Antibody mutations against a VapC family toxin

The target was a type II toxin-antitoxin system VapC family toxin from Bacteroidota.

Target sequence: MDLLLDTHVLLWYISGNSLIPSKLIQTINDETNKCFISIASIWEIVIKLSLNKLEIKGGFNTIEDFLENNDFELLPIDFEHSKRLLNLELIHRDPFDRMIIVQAQAGNMTIISKDAYFKDYNIQVLW

Starting antibody Fv, numbered sequentially along each chain: VH: EVQLVESGGGLIQPGGSLRLSCAASGLTVRNYAMHWVRQAPGKGLEWVSVLSTAGKTNYADSVKGRFTISRNNSKNTLYLQMNSLRAEDTAIYYCARNRGIALSSWGQGTLVTVSS VL: DIQMTQSPSSVSASVGDRVTITCRASQGVGRHVAWYQQKPGKAPQLLIYAASFLQSGVPPRFSGSGSGTDFTLTITSLQPEDFASYYCQQSYNPTRLTFGGGTKVEIK

The two are predicted to dock like this:
Amino acid sequence: MDLLLDTHVLLWYISGNSLIPSKLIQTINDETNKCFISIASIWEIVIKLSLNKLEIKGGFNTIEDFLENNDFELLPIDFEHSKRLLNLELIHRDPFDRMIIVQAQAGNMTIISKDAYFKDYNIQVLW
Amino acid sequence: EVQLVESGGGLIQPGGSLRLSCAASGLTVRNYAMHWVRQAPGKGLEWVSVLSTAGKTNYADSVKGRFTISRNNSKNTLYLQMNSLRAEDTAIYYCARNRGIALSSWGQGTLVTVSS
Amino acid sequence: DIQMTQSPSSVSASVGDRVTITCRASQGVGRHVAWYQQKPGKAPQLLIYAASFLQSGVPPRFSGSGSGTDFTLTITSLQPEDFASYYCQQSYNPTRLTFGGGTKVEIK
């Protein structure tokens, strides 16, 4: 499976937090699965850091080191994603989550998220 | 099935050079952080180097400036260029693939002996 | 570098014994600790990842625990194939991995 982690799951995974269910840790670590992070999640993190709504031990740059050394692929936003976003039903208003949804649709990816709103879209969600 | 096969070890005099190879199958080397880990005879495991998916390199202090980690994507092969070899570099050298925040796959190792 | 202090360095045990190996990190590493088994003359093999998760194919008599600085590997009923060396390793700093000194589990 191609797995796209949402922003909260990324942060929990980096810190080694136990908030991710054990079954999902096993799924993320399964060698048959490929893991992705949206640049939209990185942008959301930057915003939260600049507003003092988030702290990351070791600072922002530790995220880049983690991704590059732990086989996560970082997804850029392209024009096709923007076209899909234009037509995405306005069920959920968070712009970062909406980009994650369209990227998962375009790439036929399964989203890893606790957020119930993702299930309202035509995408596979695991929690 | 993931397989990592090291080669290029041997007997070399101090000050010499060797290049180790790690041929991979069942994975694409470019997609993972790849590591070298060594083990001196009768001793524990010592981390040597990593090559990230972005091509960034990091080295243990004991080898920095003398060893260079690299890959050839078309051959799906990881390398360790070892220069200015010393007696304390004598070890079995393993290549390993990082997956799930652990070294999940290991080769069988290649022996490097540095002796005058 | 993050130092991993592993103890004991060796243990003599009999088949059926419970064996406990500990590992202490010099700073908090979350749950980013792995355990490896190395049989004589063989390459290391991943045993435990993320402090407590068994790698596929690892028997349930192995268990791992801990977070932060203190970690434990337990073998609840030692088998003949378990006589090996065991290493902890932190991946909290993925650009500079470090191993514990190892624990040799020997036949009594």
């Amino acid at each position: 499976m191609d797995l796209l982690l949402d922003t909260h799951v990324l942060l929990w995974y980096i810190s080694g937090n136990s908030l991710i269910p054990s079954k999902l840790i096993q799924t993320i670590n399964d060698e048959t699965n490929k893991c992705f992070i949206s640049i939209a999640s990185i942008w959301e993190i930057v915003i939260k850091l600049s507003l003092n709504k988030l702290e990351i031990k070791g600072g922002f740059n530790t995220i880049e080191d983690f991704l590059e050394n732990n086989d996560f692929e970082l997804l850029p936003i392209d024009f096709e994603h923007s076209k899909r976003l234009l037509n995405l039903e306005l069920i959920h208003r968070d712009p970062f989550d909406r980009m994650i949804i369209v990227q998962a649709q375009a790439g036929n990816m399964t989203i890893i998220s606790k957020d119930a709103y993702f299930k309202d879209y035509n995408i596979q969600v695991l929690w | 099935e993931v397989q990592l096969v090291e080669s290029g070890g041997g007997l070399i005099q101090p000050g010499g050079s060797l290049r180790l190879s790690c041929a991979a199958s069942g994975l694409t080397v470019r997609n993972y952080a790849m590591h070298w880990v060594r083990q001196a005879p009768g001793k524990g495991l010592e981390w040597v180097s990593v090559l990230s998916t972005a091509g960034k390199t990091n080295y243990a202090d004991s080898v920095k400036g003398r060893f260079t980690i690299s890959r050839n994507n078309s051959k799906n092969t990881l390398y360790l260029q070892m220069n200015s070899l010393r007696a304390e570099d004598t070890a079995i050298y393993y290549c390993a693939r990082n997956r799930g925040i652990a070294l999940s796959s290991w080769g069988q190792g290649t022996l490097v002996t540095v002796s005058s | 570098d993050i130092q991993m202090t592993q103890s004991p360095s060796s243990v003599s045990a009999s088949v059926g014994d419970r064996v406990t190996i500990t590992c202490r990190a010099s700073q908090g590493v979350g749950r980013h600790v792995a355990w490896y088994q190395q049989k004589p003359g063989k390459a290391p093999q991943l045993l435990i990842y993320a402090a407590s998760f068994l790698q596929s194919g690892v028997p349930p008599r192995f268990s791992g625990s801990g977070s932060g600085t203190d970690f434990t590997l337990t073998i609840t009923s030692l088998q003949p194939e378990d006589f090996a060396s065991y290493y902890c390793q932190q991946s909290y700093n993925p650009t500079r991995l470090t191993f514990g000194g190892g624990t040799k589990v020997e036949i009594k």

All structures were generated by modelling, and all outcomes were predicted by scoring them rather than measured.

The first mutant combined heavy-chain Ala54Tyr, Arg97Ser and Ile101Tyr, and was far inferior to the starting design by the score. Originally, Ala54 lay against target Glu68, Arg97 formed a salt bridge with target Glu31, and Ile101 rested on target Tyr13 and Phe66. The mutant could not be placed reliably on the target. Crowding by the tyrosines or loss of the charge pair may have been responsible, and the starting design remained the current lead.

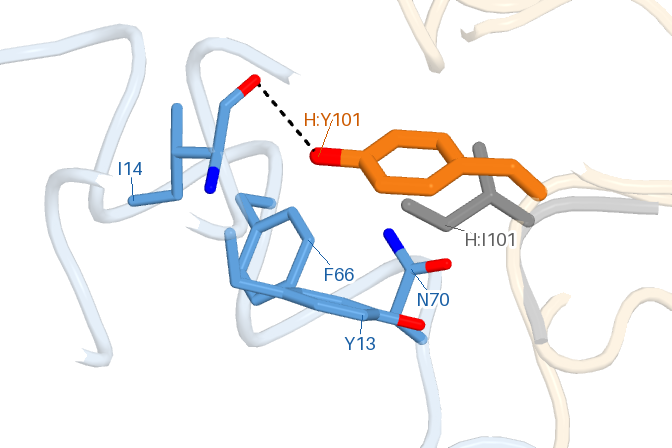
Heavy-chain Ile101Tyr near target Tyr13, Ile14, Phe66 and Asn70, with the old side chain gray, the new one orange and target residues blue. Here and below, any dashes link polar atoms that lie close in one sampled model; only those that persist from model to model count as bonds in the text.

Light-chain His32Asn, in CDR-L1, outperformed the starting design in silico and became the current lead. Histidine and asparagine both hydrogen-bonded to the backbone of target Ile14, so the contacts did not explain the gain.

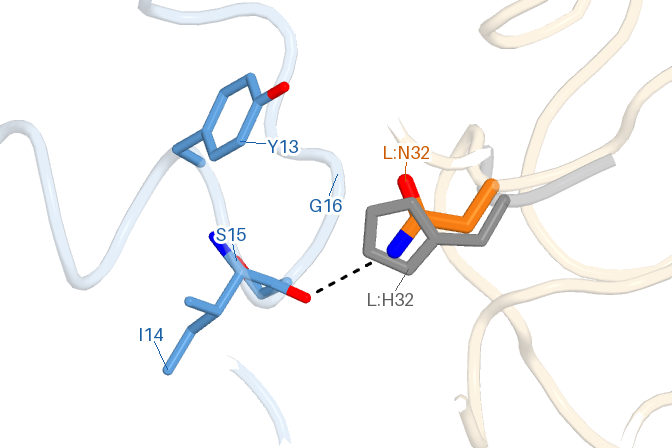
Light-chain His32Asn beside target Tyr13, Ile14, Ser15 and Gly16.

Heavy-chain Thr53Arg with light-chain Pro94Val was predicted to be tolerated, without advantage, and was not adopted. Arg53 kept threonine's backbone-to-backbone hydrogen bond with target Glu68 and reached the backbone of Leu67, Asn70 and Phe72. Val94 touched target Asp65 and Phe66 as well as proline's partner, Asn69. Meanwhile, heavy-chain Arg99 lost its bond to the backbone of target Ile28.

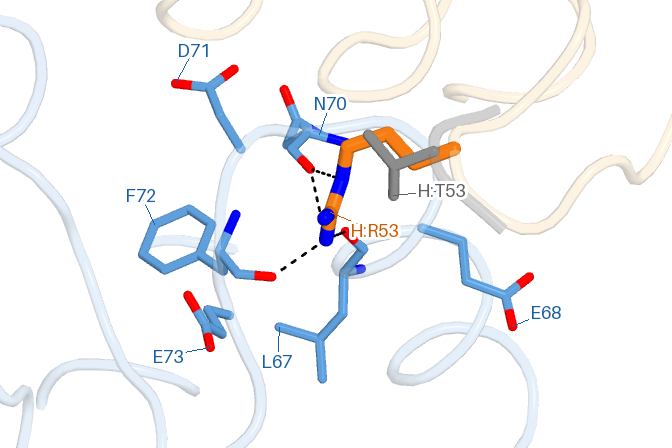
Heavy-chain Thr53Arg with target Leu67, Glu68, Asn70 and Phe72.

Heavy-chain Ser52Asp, in CDR-H2, underperformed the current lead in silico. Serine sat against target Glu68, and aspartate did too, but brought a negative charge close to the glutamate. Repulsion probably contributed, and serine was retained.

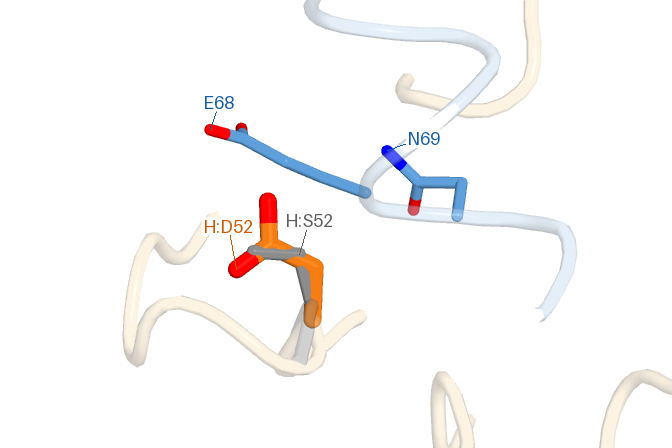
Heavy-chain Ser52Asp next to target Glu68 and Asn69.

At the same position, heavy-chain Ser52Thr was predicted to be severely damaging. Threonine still touched target Glu68, while light-chain Tyr92 and Pro94 gained contacts with target Lys57 and Asp65, respectively. Nothing here accounted for so large a drop. Since threonine is neutral, charge could not be the only constraint, and the site may have had little room for a branched side chain.

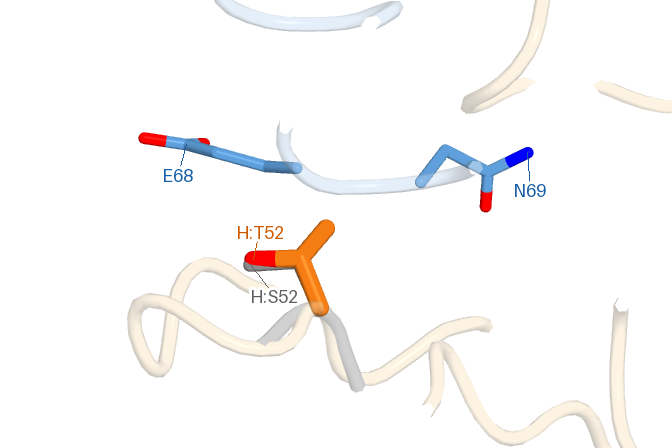
Heavy-chain Ser52Thr with target Glu68 and Asn69.

By the score, heavy-chain Tyr32Ile, in CDR-H1, was inferior to the current lead. Both side chains lay against target Asp71. Elsewhere, heavy-chain Arg97 gained a salt bridge to Asp71 and Ile101 a backbone bond to target Asn70, while light-chain Arg31 altered its bonding to target Gly16 and Phe53 left target Gln26. A flat ring may have suited this spot better than a branched aliphatic group.

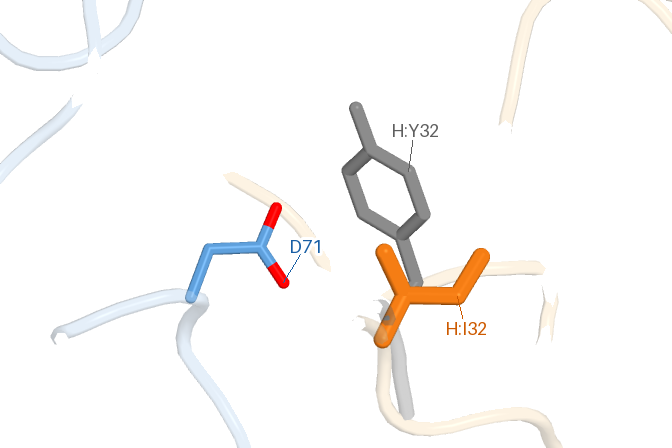
Heavy-chain Tyr32Ile beside target Asp71.

A mutant carrying heavy-chain Gly100Pro with light-chain Asn32Gly and Tyr92Ser underperformed in silico. Proline settled against target Asn29, which glycine had only grazed. However, Gly32 lost the bond to the backbone of target Ile14, Ser92 gave up faint contacts with target Ile14, Ser15 and Lys57, and light-chain Arg31 lost its backbone bond with target Gly16. A looser light-chain grip or a stiffer CDR-H3 could each have contributed.

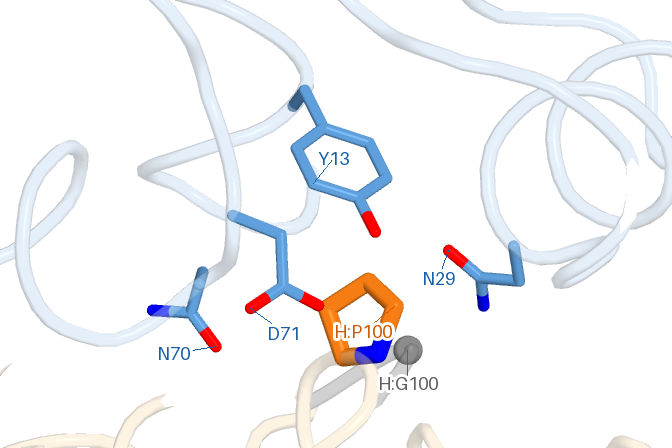
Heavy-chain Gly100Pro among target Tyr13, Asn29, Asn70 and Asp71.

Light-chain Arg31His, Asn32Leu and Phe53His together were about level with the current lead by the score, and were not kept. His31 preserved arginine's contacts with target Gly16 and Ser18 and added hydrogen bonding to the Gly16 backbone. Leu32, with no polar side-chain group, traded the Ile14 bond for contact with Gly16. His53 stayed against target Ser22, Ile25 and Gln26 and also hydrogen-bonded to Ser22, while heavy-chain Arg99 lost its bond to target Ile28. Gains and losses may have cancelled.

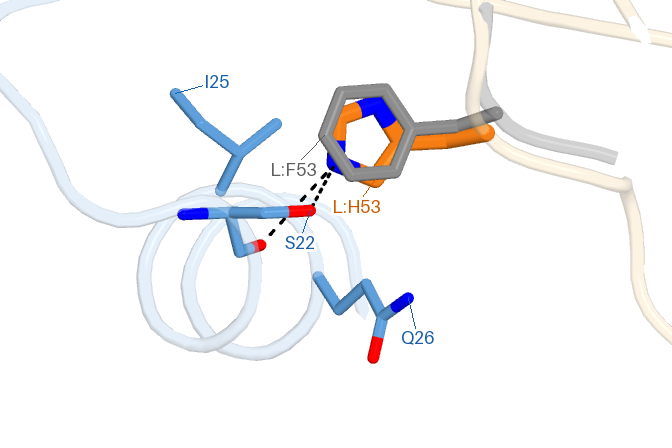
Light-chain Phe53His against target Ser22, Ile25 and Gln26.

Pairing heavy-chain Gly100Arg with light-chain Val29Ile was predicted to be advantageous, and this mutant became the current lead. Where glycine had hardly reached the target, arginine lay against Asn29, Cys35 and Phe72, hydrogen-bonded to the Asn33 backbone, and held Asp71 through a salt bridge and a backbone bond. Its neighbour Arg99 exchanged the target Ile28 bond for a backbone bond and salt bridge with Glu31. Ile29 merely brushed target Ser15, which valine had not steadily touched. A long cationic side chain on this acidic surface was the likelier source of the gain, although neither mutation was tested alone.

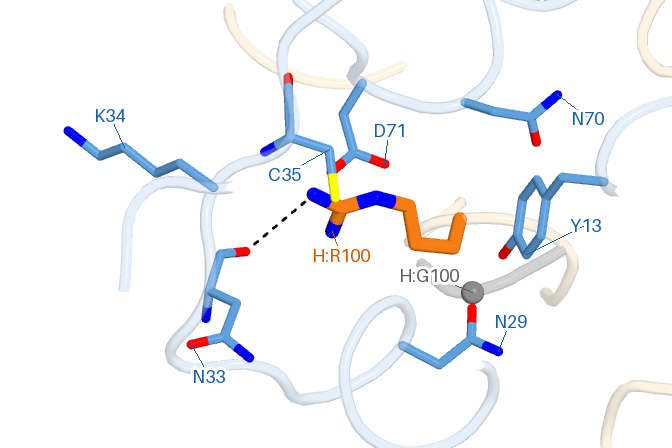
Heavy-chain Gly100Arg with target Asn29, Asn33, Cys35 and Asp71.

Heavy-chain Asn98Phe, in CDR-H3, proved inferior by the score. The asparagine had hydrogen-bonded to target Asn70 and the backbone of Asn69, whereas phenylalanine could only lean on them. The adjacent arginines also shifted: Arg99 swapped its backbone partner from target Glu31 to Asn29, and Arg100 traded hydrogen bonds with target Asn33 and Asp71 for bonds with Asn70. The polar amide apparently helped to position this loop.

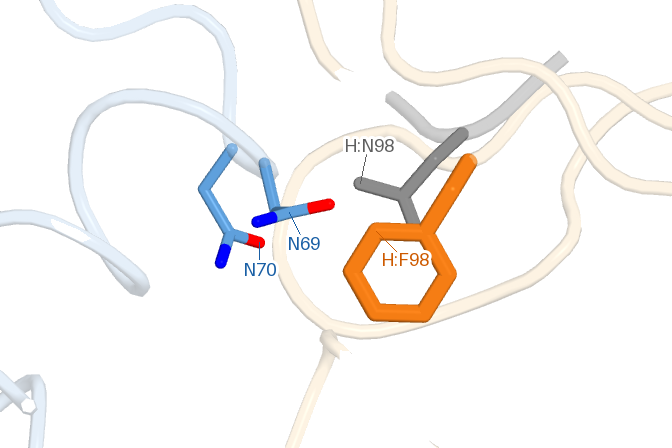
Heavy-chain Asn98Phe near target Asn69 and Asn70.

Heavy-chain Ser104Gly with light-chain Arg31Tyr and Asn32His outperformed the current lead in silico and replaced it. Tyr31 gave up arginine's backbone bond with target Gly16 but spread its ring over Tyr13, Gly16, Asn17 and Ile25. The restored His32 now bonded to the backbone of target Tyr13, Ile14 and Gly16 and touched Phe66. Gly104 lost serine's marginal contact with target Glu31, and heavy-chain Arg99 lost its salt bridge there. Because histidine had earlier been inferior to asparagine, its value may have depended on its new surroundings, though the mutations were not separated.

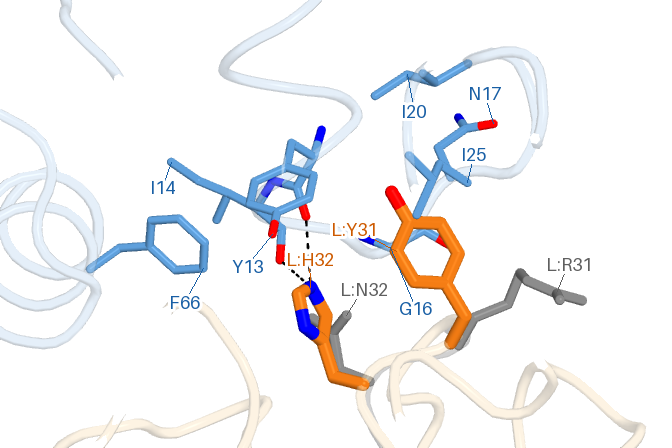
Light-chain Arg31Tyr and Asn32His with target Tyr13, Ile14, Gly16, Asn17, Ile25 and Phe66.

Heavy-chain Tyr32Phe was predicted to be neutral, leaving the current lead unchanged. Phenylalanine rested on target Asp71 just as tyrosine had. Together with the isoleucine result, this suggested that the ring mattered more than the hydroxyl.

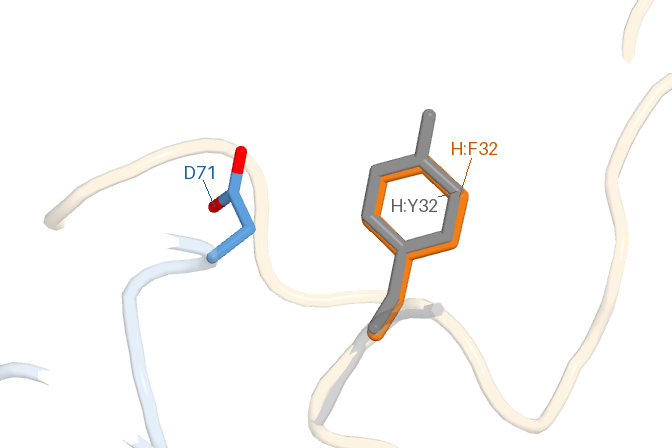
Heavy-chain Tyr32Phe beside target Asp71.

The combination of heavy-chain Ser52Leu and light-chain Gln27Glu underperformed in silico. Leucine touched target Asp65 and Asn69 in addition to Glu68, and Glu27 turned a faint contact with target Lys57 into a salt bridge. Heavy-chain His35 also gained a bond to target Asn69. Yet heavy-chain Thr53 lost its backbone-to-backbone bond with Glu68, and Lys56 gave up its salt bridge with Glu68 while gaining one with Asp65. The larger residue plausibly displaced CDR-H2, consistent with limited room at position 52.

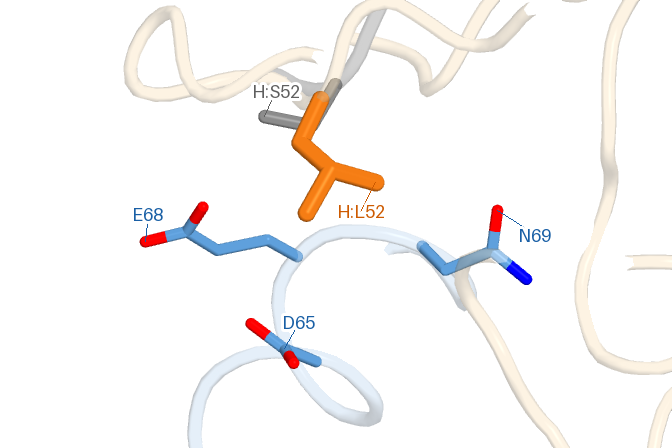
Heavy-chain Ser52Leu with target Asp65, Glu68 and Asn69.

Heavy-chain Asn98Gly and Arg99Met with light-chain Tyr31Asn were predicted to be damaging. Gly98 lost the bonds to target Asn69 and Asn70. Met99 still touched target Glu31 but could not reproduce arginine's salt bridge with Asp71 or its bonds to the backbone of Asp30, Glu31 and Asn33. Asn31 retained only the Gly16 contact, and heavy-chain Arg100 and Ile101 slipped from target Asn29 and Tyr13, respectively. With several anchors removed together, the cost of each was unresolved.

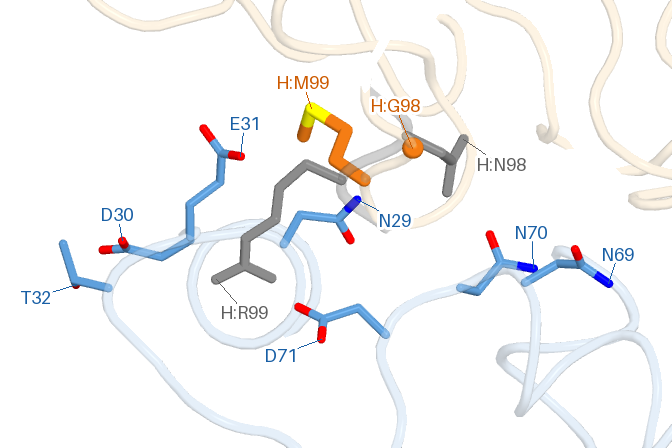
Heavy-chain Arg99Met and Asn98Gly near target Asp30, Glu31, Asn69, Asn70 and Asp71.

The best design overall carried heavy-chain Gly100Arg and Ser104Gly and light-chain Val29Ile and Arg31Tyr, with light-chain position 32 back at histidine. It was far superior to the starting design by the score, and its interface was modelled with confidence.

Final sequence: VH: EVQLVESGGGLIQPGGSLRLSCAASGLTVRNYAMHWVRQAPGKGLEWVSVLSTAGKTNYADSVKGRFTISRNNSKNTLYLQMNSLRAEDTAIYYCARNRRIALGSWGQGTLVTVSS VL: DIQMTQSPSSVSASVGDRVTITCRASQGIGYHVAWYQQKPGKAPQLLIYAASFLQSGVPPRFSGSGSGTDFTLTITSLQPEDFASYYCQQSYNPTRLTFGGGTKVEIK

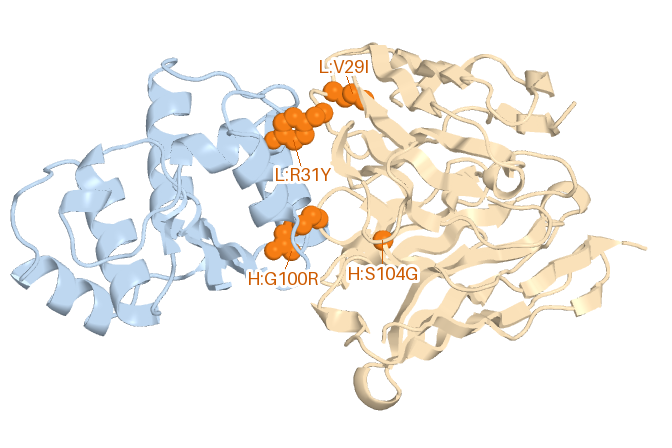
The final complex, with the target pale blue, the binder pale orange and side chains that differ from the start as orange spheres.

Overall, the predictions favored a cationic, hydrogen-bonding CDR-H3. Heavy-chain Arg97, Arg99 and Arg100 met target Glu31, Asp71 and the backbone around Asn33, Asn98 supplied an amide for Asn69 and Asn70, and Ile101 covered Tyr13 and Phe66. They also favored an aromatic ring at heavy-chain 32 and a small serine at 52, with Thr53 and Lys56 holding target Glu68. On the light chain, the preferred arrangement was tyrosine at 31 over target Tyr13 and Ile25, beside a residue at 32 able to hydrogen-bond to the backbone around Ile14. The predictions argued against acidic or larger side chains at heavy-chain 52, against stripping polar groups from CDR-H3, and against assuming that added contacts alone make a better design.